A nanobody against a bacterial mRNA interferase

The surface this nanobody covers on its target, a bacterial mRNA interferase, is built around two helical stretches. One carries D35, L36, L37, A39 and V40, and the other A103, K106, L109 and R110. W46 contributes from a strand, and loops supply H7, I32, Q33, T34, H42, P43 and I115, giving a mix of hydrophobic, polar and charged groups.

Target sequence: MTPAVQHGGLYVADLSPRRGTEPGKPRPVLIIQTDLLNAVGHPSTWVLPCTTRMTGESLLRVLLPRGAAGNAADCEVMIDQSRAIDNRRLKRRLGTVPPRLLAEVKEKLRRLGDI

Starting nanobody: QVQLVESGGGLVQPGGSLRLSCAASGFSSSDYGTLIMGWFRQAPGQGLEAVAAITWSDGSAYYADSVKGRFTISRDNSKNTLYLQMNSLRAEDTAVYYCAAETLLEFLGFGGSFYWGQGTLVTVSS

Modelled complex:
Amino acid sequence: MTPAVQHGGLYVADLSPRRGTEPGKPRPVLIIQTDLLNAVGHPSTWVLPCTTRMTGESLLRVLLPRGAAGNAADCEVMIDQSRAIDNRRLKRRLGTVPPRLLAEVKEKLRRLGDI
Amino acid sequence: QVQLVESGGGLVQPGGSLRLSCAASGFSSSDYGTLIMGWFRQAPGQGLEAVAAITWSDGSAYYADSVKGRFTISRDNSKNTLYLQMNSLRAEDTAVYYCAAETLLEFLGFGGSFYWGQGTLVTVSS
Repeated sequence: MTPAVQHGGLYVADLSPRRGTEPGKPRPVLIIQTDLLNAVGHPSTWVLPCTTRMTGESLLRVLLPRGAAGNAADCEVMIDQSRAIDNRRLKRRLGTVPPRLLAEVKEKLRRLGDI
Repeated sequence: QVQLVESGGGLVQPGGSLRLSCAASGFSSSDYGTLIMGWFRQAPGQGLEAVAAITWSDGSAYYADSVKGRFTISRDNSKNTLYLQMNSLRAEDTAVYYCAAETLLEFLGFGGSFYWGQGTLVTVSS
């Protein structure tokens, strides 16, 4: 069953390529899509993936400390790696990104898009 | 300033039809490229329920499961008006219907909430 999609939620998603025989590794993604679309069952979702490869870069990354949104380890939200994914790739909900960090993500997205 | 004005509500028998309108004004020309509009409803004693949404630029429409096949959302660019055609109405469709809108700029941090109309009452009763 696909979990309910909510703006600001952190979810496990299968982002692996559809090549090869090895199973892909699940990765956390942050839902940045508006609930105006999520609430009516839009079939794809605009997301930002997270990485545990910590760079400390402040322009294109937002630190999500371990446990802040149900994530098992410190990770960075990757502002410049947004993508739309089919909702069937969303596996389970981990939690909700705190409002302060979500606002930081949105501000960096606005700046990246020169908006 | 953005204004959303709903009309078209009223009393209708089960199985009947109504068309709701939402006249939009105050959006800049650049806003329309990222504008998403939709309808929400609130039955007495209940929370808000999303009904349908449309991406303004290309007219792609999306529906809650409870209304799929019965309701059609659409828009008219020349009149800046959003519509909801409601067919095969049921008693459980009785609610105040609200027009809502969001642009990318508002979404990303300058407002953080939808623009809302005043609501229009739909009553489905025999």

Every structure and every effect on binding described here is computed, not measured. Each candidate is made from the best design so far, called the parent, and is compared with it.

The first candidate carries G38K in CDR1, and it ranks worse than the starting design. A long, charged side chain now stands where there was none. Neither molecule can be placed reliably on the target, however, so there are no contacts to explain the loss.

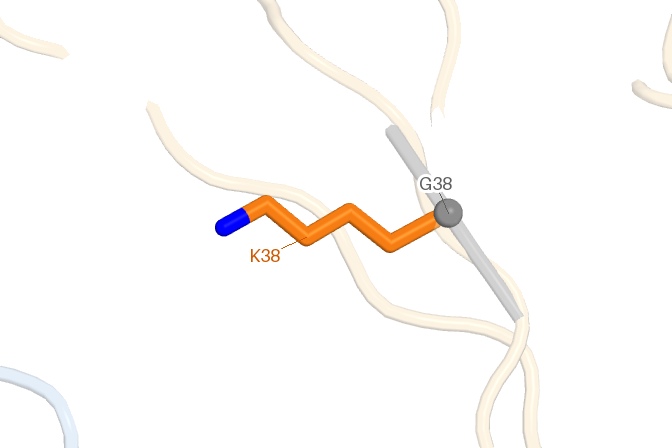
G38K with the parent laid onto the candidate's pose, the old residue in gray and the new in orange; target residues, blue in the close-ups, are too distant to appear here. Each close-up shows one of several predicted models, with close polar atoms joined by dashes; only those that persist from model to model count as bonds in the text.

Pairing E102L with F107L in CDR3 also reduces predicted binding. A carboxylate and an aromatic ring both give way to leucine, but the binding mode remains uncertain and the two effects cannot be separated.

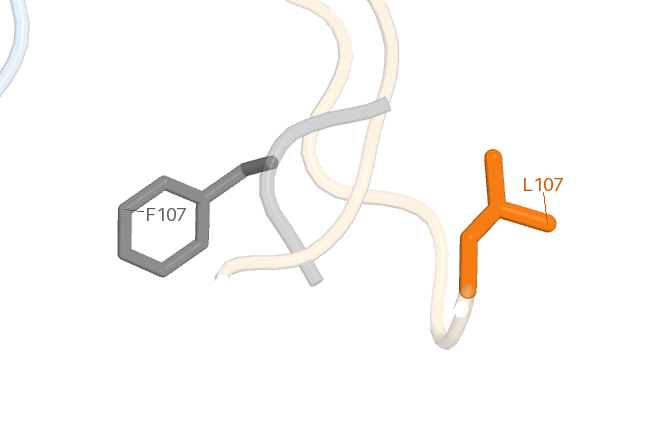
F107L, with the parent laid onto the candidate's pose and no target residue near enough to draw.

Y62W in CDR2 together with F107E in CDR3 is predicted to be deleterious. One aromatic side chain grows and the other becomes an acid, again without a dependable model of the complex to interpret.

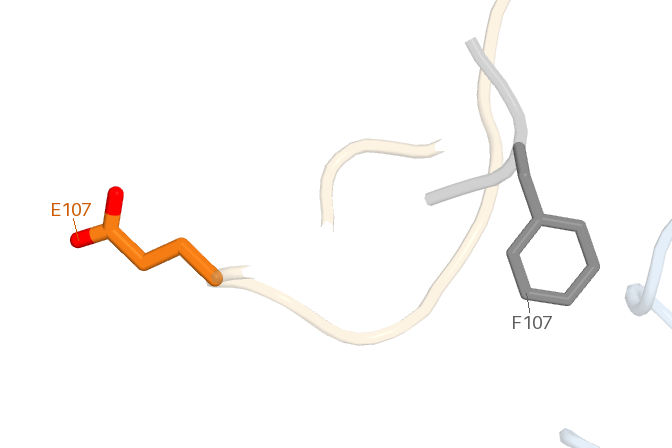
F107E, with the parent superposed on the candidate and no target residue in range.

With A101V and F110I, both in CDR3, the nanobody is predicted to bind more weakly. Both replacements bring in branched hydrophobic side chains, and the pair leaves its position on the target unresolved.

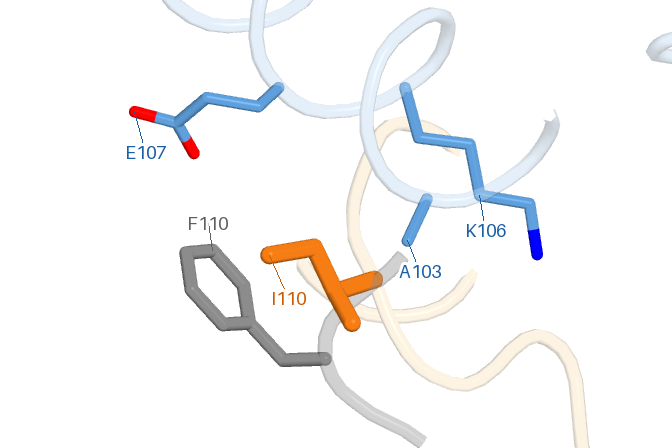
F110I near target A103, K106 and E107, with the parent laid onto the candidate's pose.

Y62F alone leaves predicted binding essentially unchanged. It removes only a hydroxyl from CDR2, although with no settled interface this says little about what that group could contribute. The starting design is still the parent.

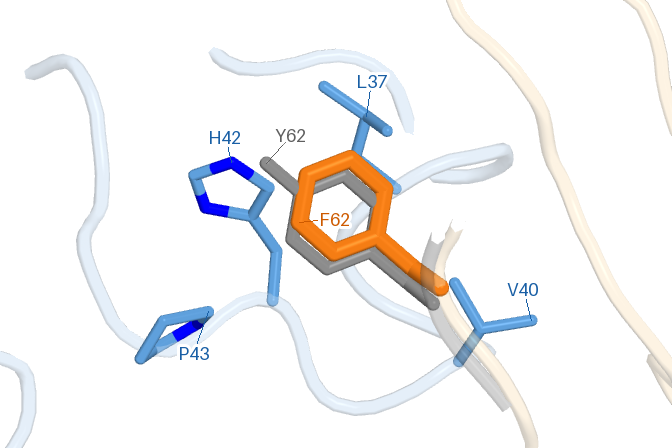
Y62F with target L37, V40, H42 and P43.

The next candidate has F107H in CDR3 and ranks far better. The nanobody now takes up a well-defined position, with H107 lying against target H7 and T34. Its side chain forms a hydrogen bond to the backbone of target I32, and its own backbone forms one to target K106. Histidine keeps a flat ring for packing while adding nitrogens that can pair with a main-chain polar group, which phenylalanine cannot do. That directional bond plausibly fixes the register of the loop. This candidate becomes the parent.

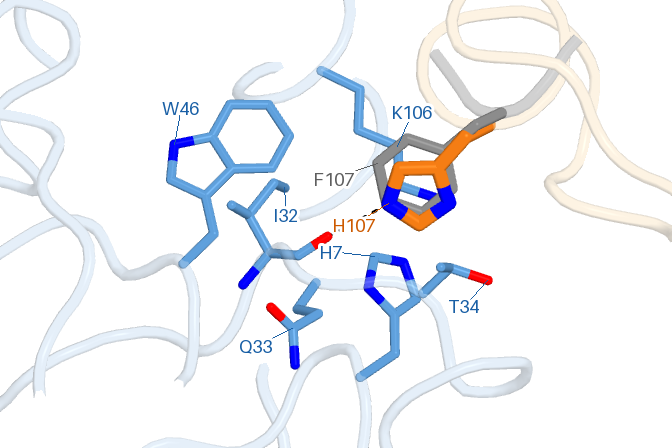
F107H among target H7, I32, Q33, T34, W46 and K106.

G109S, two residues along CDR3, improves predicted binding and is carried forward. Serine only grazes target R110, as glycine did, so the contacts do not account for the gain. One possibility is that replacing glycine makes the loop less flexible and so less costly to order against the target.

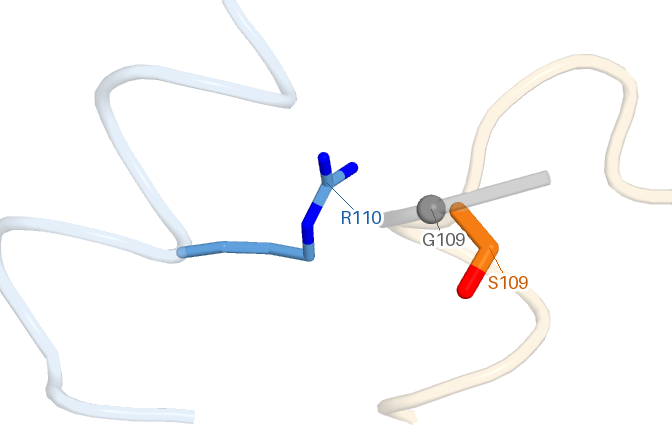
G109S beside target R110.

F110Q in CDR3 is predicted to be neutral, and the parent stays as it is. The phenylalanine makes only marginal contact with target R110, and glutamine brushes target A103 and R110. Since a polar amide serves about as well, the ring seems to contribute little here.

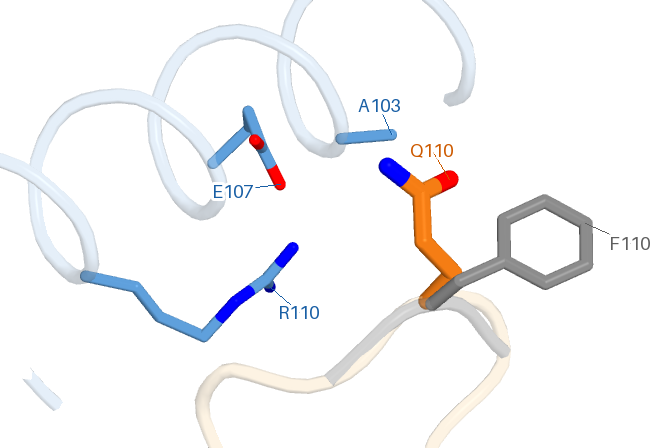
F110Q with target A103, E107 and R110.

Combining L108D and S109R in CDR3 gives a candidate that ranks far worse. In the parent, L108 rests against target K106, L109 and R110, and its backbone forms a hydrogen bond to that arginine. The candidate has no reliable placement. Lysine and arginine might look like good partners for aspartate, but their long hydrocarbon stems, next to a leucine, can make a largely nonpolar seat. The new arginine may also be repelled by target R110, so either replacement could be responsible.

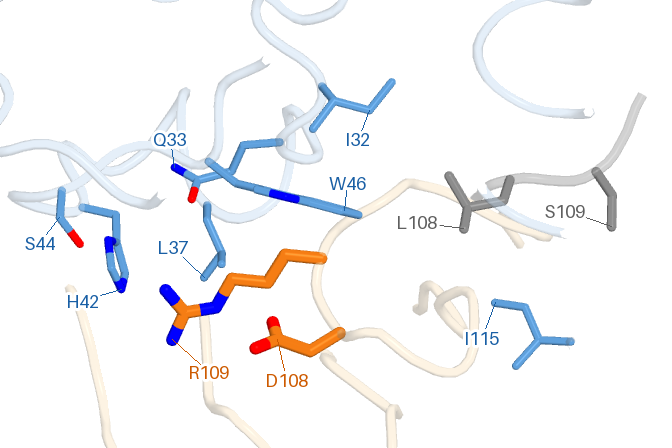
L108D and S109R laid onto the parent's pose, with target I32, Q33, L37, H42, S44, W46 and I115.

The candidate with L105R and F110A, again in CDR3, is predicted to bind more tightly. L105 lightly touches target R110 and I115, whereas R105 keeps only the slight contact with I115. A110 skims target A103 as well as the R110 that phenylalanine reached. Such small shifts do not explain the improvement. Removing large hydrophobic side chains that find little to pack against may help, but neither replacement can be credited alone. Both pass into the new parent.

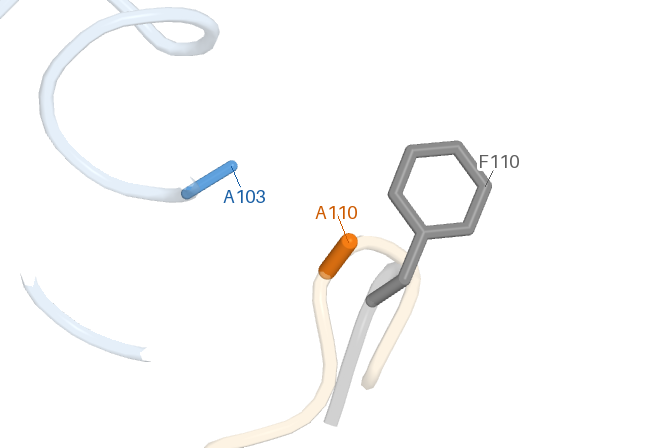
F110A beside target A103.

L108D on its own sharply reduces predicted binding. The parent's leucine nestles among target I32, K106, L109 and R110, keeping its backbone hydrogen bond to R110, while the aspartate version loses any well-defined binding mode. This replacement is therefore damaging even without S109R. The likely reason is that it gives up hydrophobic packing and puts a charge where water has limited access.

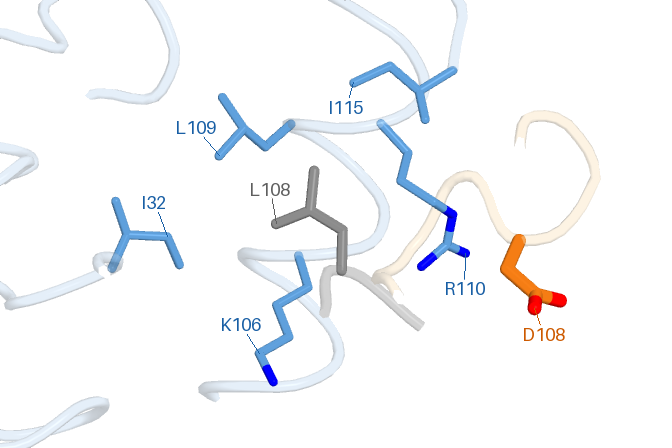
L108D laid onto the parent's pose, with target I32, K106, L109, R110 and I115.

Y62H in CDR2 with L108W in CDR3 is predicted to be strongly deleterious. The parent's Y62 lies across target L37, V40, H42 and P43 and forms a hydrogen bond to H42, while L108 occupies the seat just described. Histidine would cover less of the first patch, and tryptophan may be too bulky for the second. The candidate's modelled complex is too uncertain to show which matters more.

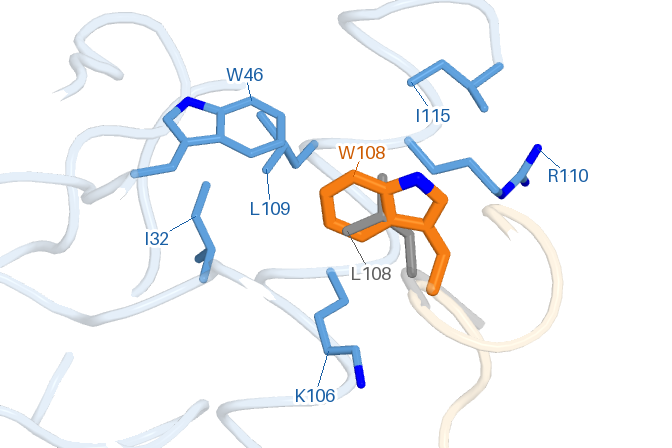
L108W with target I32, W46, K106, L109, R110 and I115.

F114H, toward the end of CDR3, ranks worse. Phenylalanine sits against target D35 and L36, but histidine retains only L36, and the hydrogen bond from binder Y62 to target H42 disappears too. The exchange that helped at binder position 107 gains no hydrogen bond here, so the smaller, more polar ring probably sacrifices packing for nothing in return.

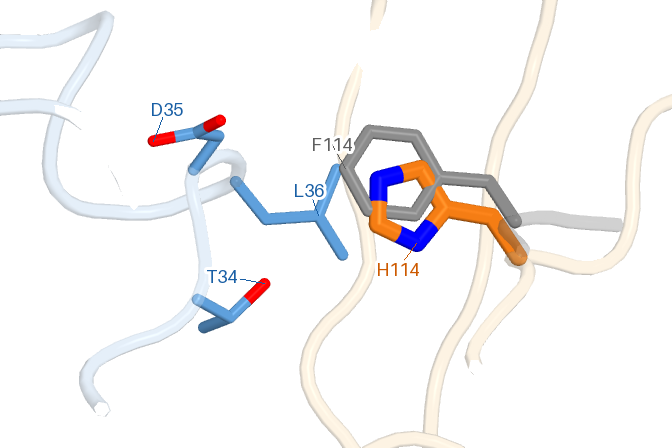
F114H with target T34, D35 and L36.

When A53L in CDR2 accompanies L108W, the nanobody is predicted to bind far more weakly. A53 just reaches target L36 and V40, and L108 is packed among target I32, K106, L109 and R110. With both enlarged, no trustworthy placement remains, and crowding is plausible at either site. Both candidates containing W108 fare very poorly, which casts suspicion on the tryptophan, although neither tests it alone.

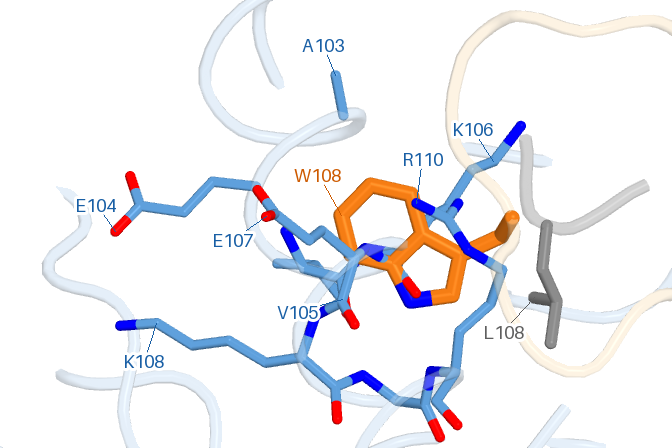
L108W laid onto the parent's pose, alongside target residues A103 through R110.

H107F restores the starting residue at this CDR3 position, and the candidate ranks far worse. Phenylalanine touches more of the target, adding I32, Q33 and K106 to the packing against H7 and T34, and it keeps the backbone hydrogen bond to target K106. It cannot make histidine's bond to the backbone of target I32, though. Nearby, binder L104 comes away from target W46, and the backbone of binder L108 loses its hydrogen bond to target R110. This suggests that histidine holds the neighbouring loop in a productive arrangement, for which broader contact at one residue is a poor substitute.

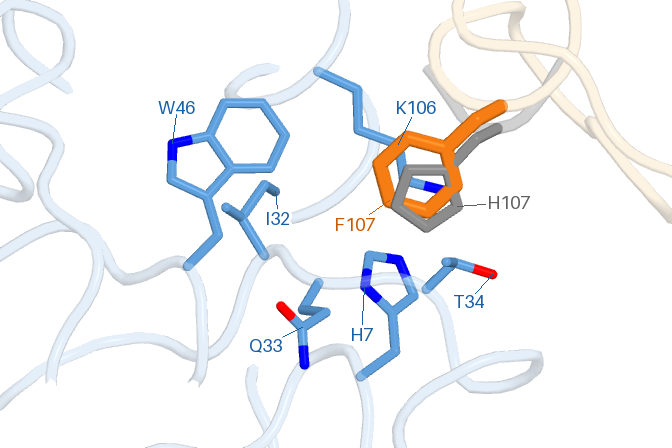
H107F among target H7, I32, Q33, T34, W46 and K106.

The best design overall carries L105R, F107H, G109S and F110A, all in CDR3. It ranks far better than the start, and its interface is predicted with confidence.

Final nanobody: QVQLVESGGGLVQPGGSLRLSCAASGFSSSDYGTLIMGWFRQAPGQGLEAVAAITWSDGSAYYADSVKGRFTISRDNSKNTLYLQMNSLRAEDTAVYYCAAETLREHLSAGGSFYWGQGTLVTVSS

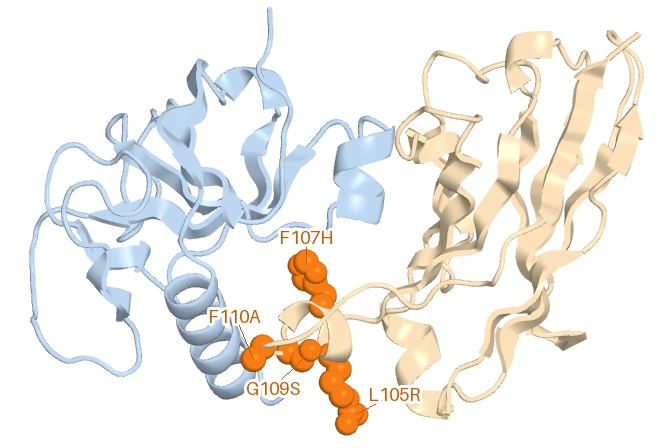
The whole final complex, with the target in pale blue, the nanobody in pale orange and the side chains that differ from the start as orange spheres.

Against this target, the predictions favor a CDR3 that combines a precise polar anchor with well-fitted hydrophobic side chains. The clearest preferences are histidine at binder position 107, bonded to the backbone of target I32, and leucine at 108, seated among target I32, K106, L109 and R110. Phenylalanine is preferred to histidine at binder position 114, against target D35 and L36. Binder Y62 covers the patch around target H42, though the value of its hydroxyl in this interface is untested.

In the final model, binder L104 also meets target W46 and I115, and binder E102 forms a hydrogen bond to target T34. Binder I36 in CDR1 and the framework residues F40 and A50 together cover target L36, L37 and A39. These roles rest on modelled contacts, with no single replacement to confirm them.

At the rim, the predictions favor serine over glycine at binder position 109, and arginine at 105 paired with alanine at 110, where large hydrophobic groups appear unnecessary. They argue against aspartate at binder position 108 despite the basic residues nearby, probably against a bulky ring there too, and against trading the hydrogen bond of H107 for extra nonpolar contact.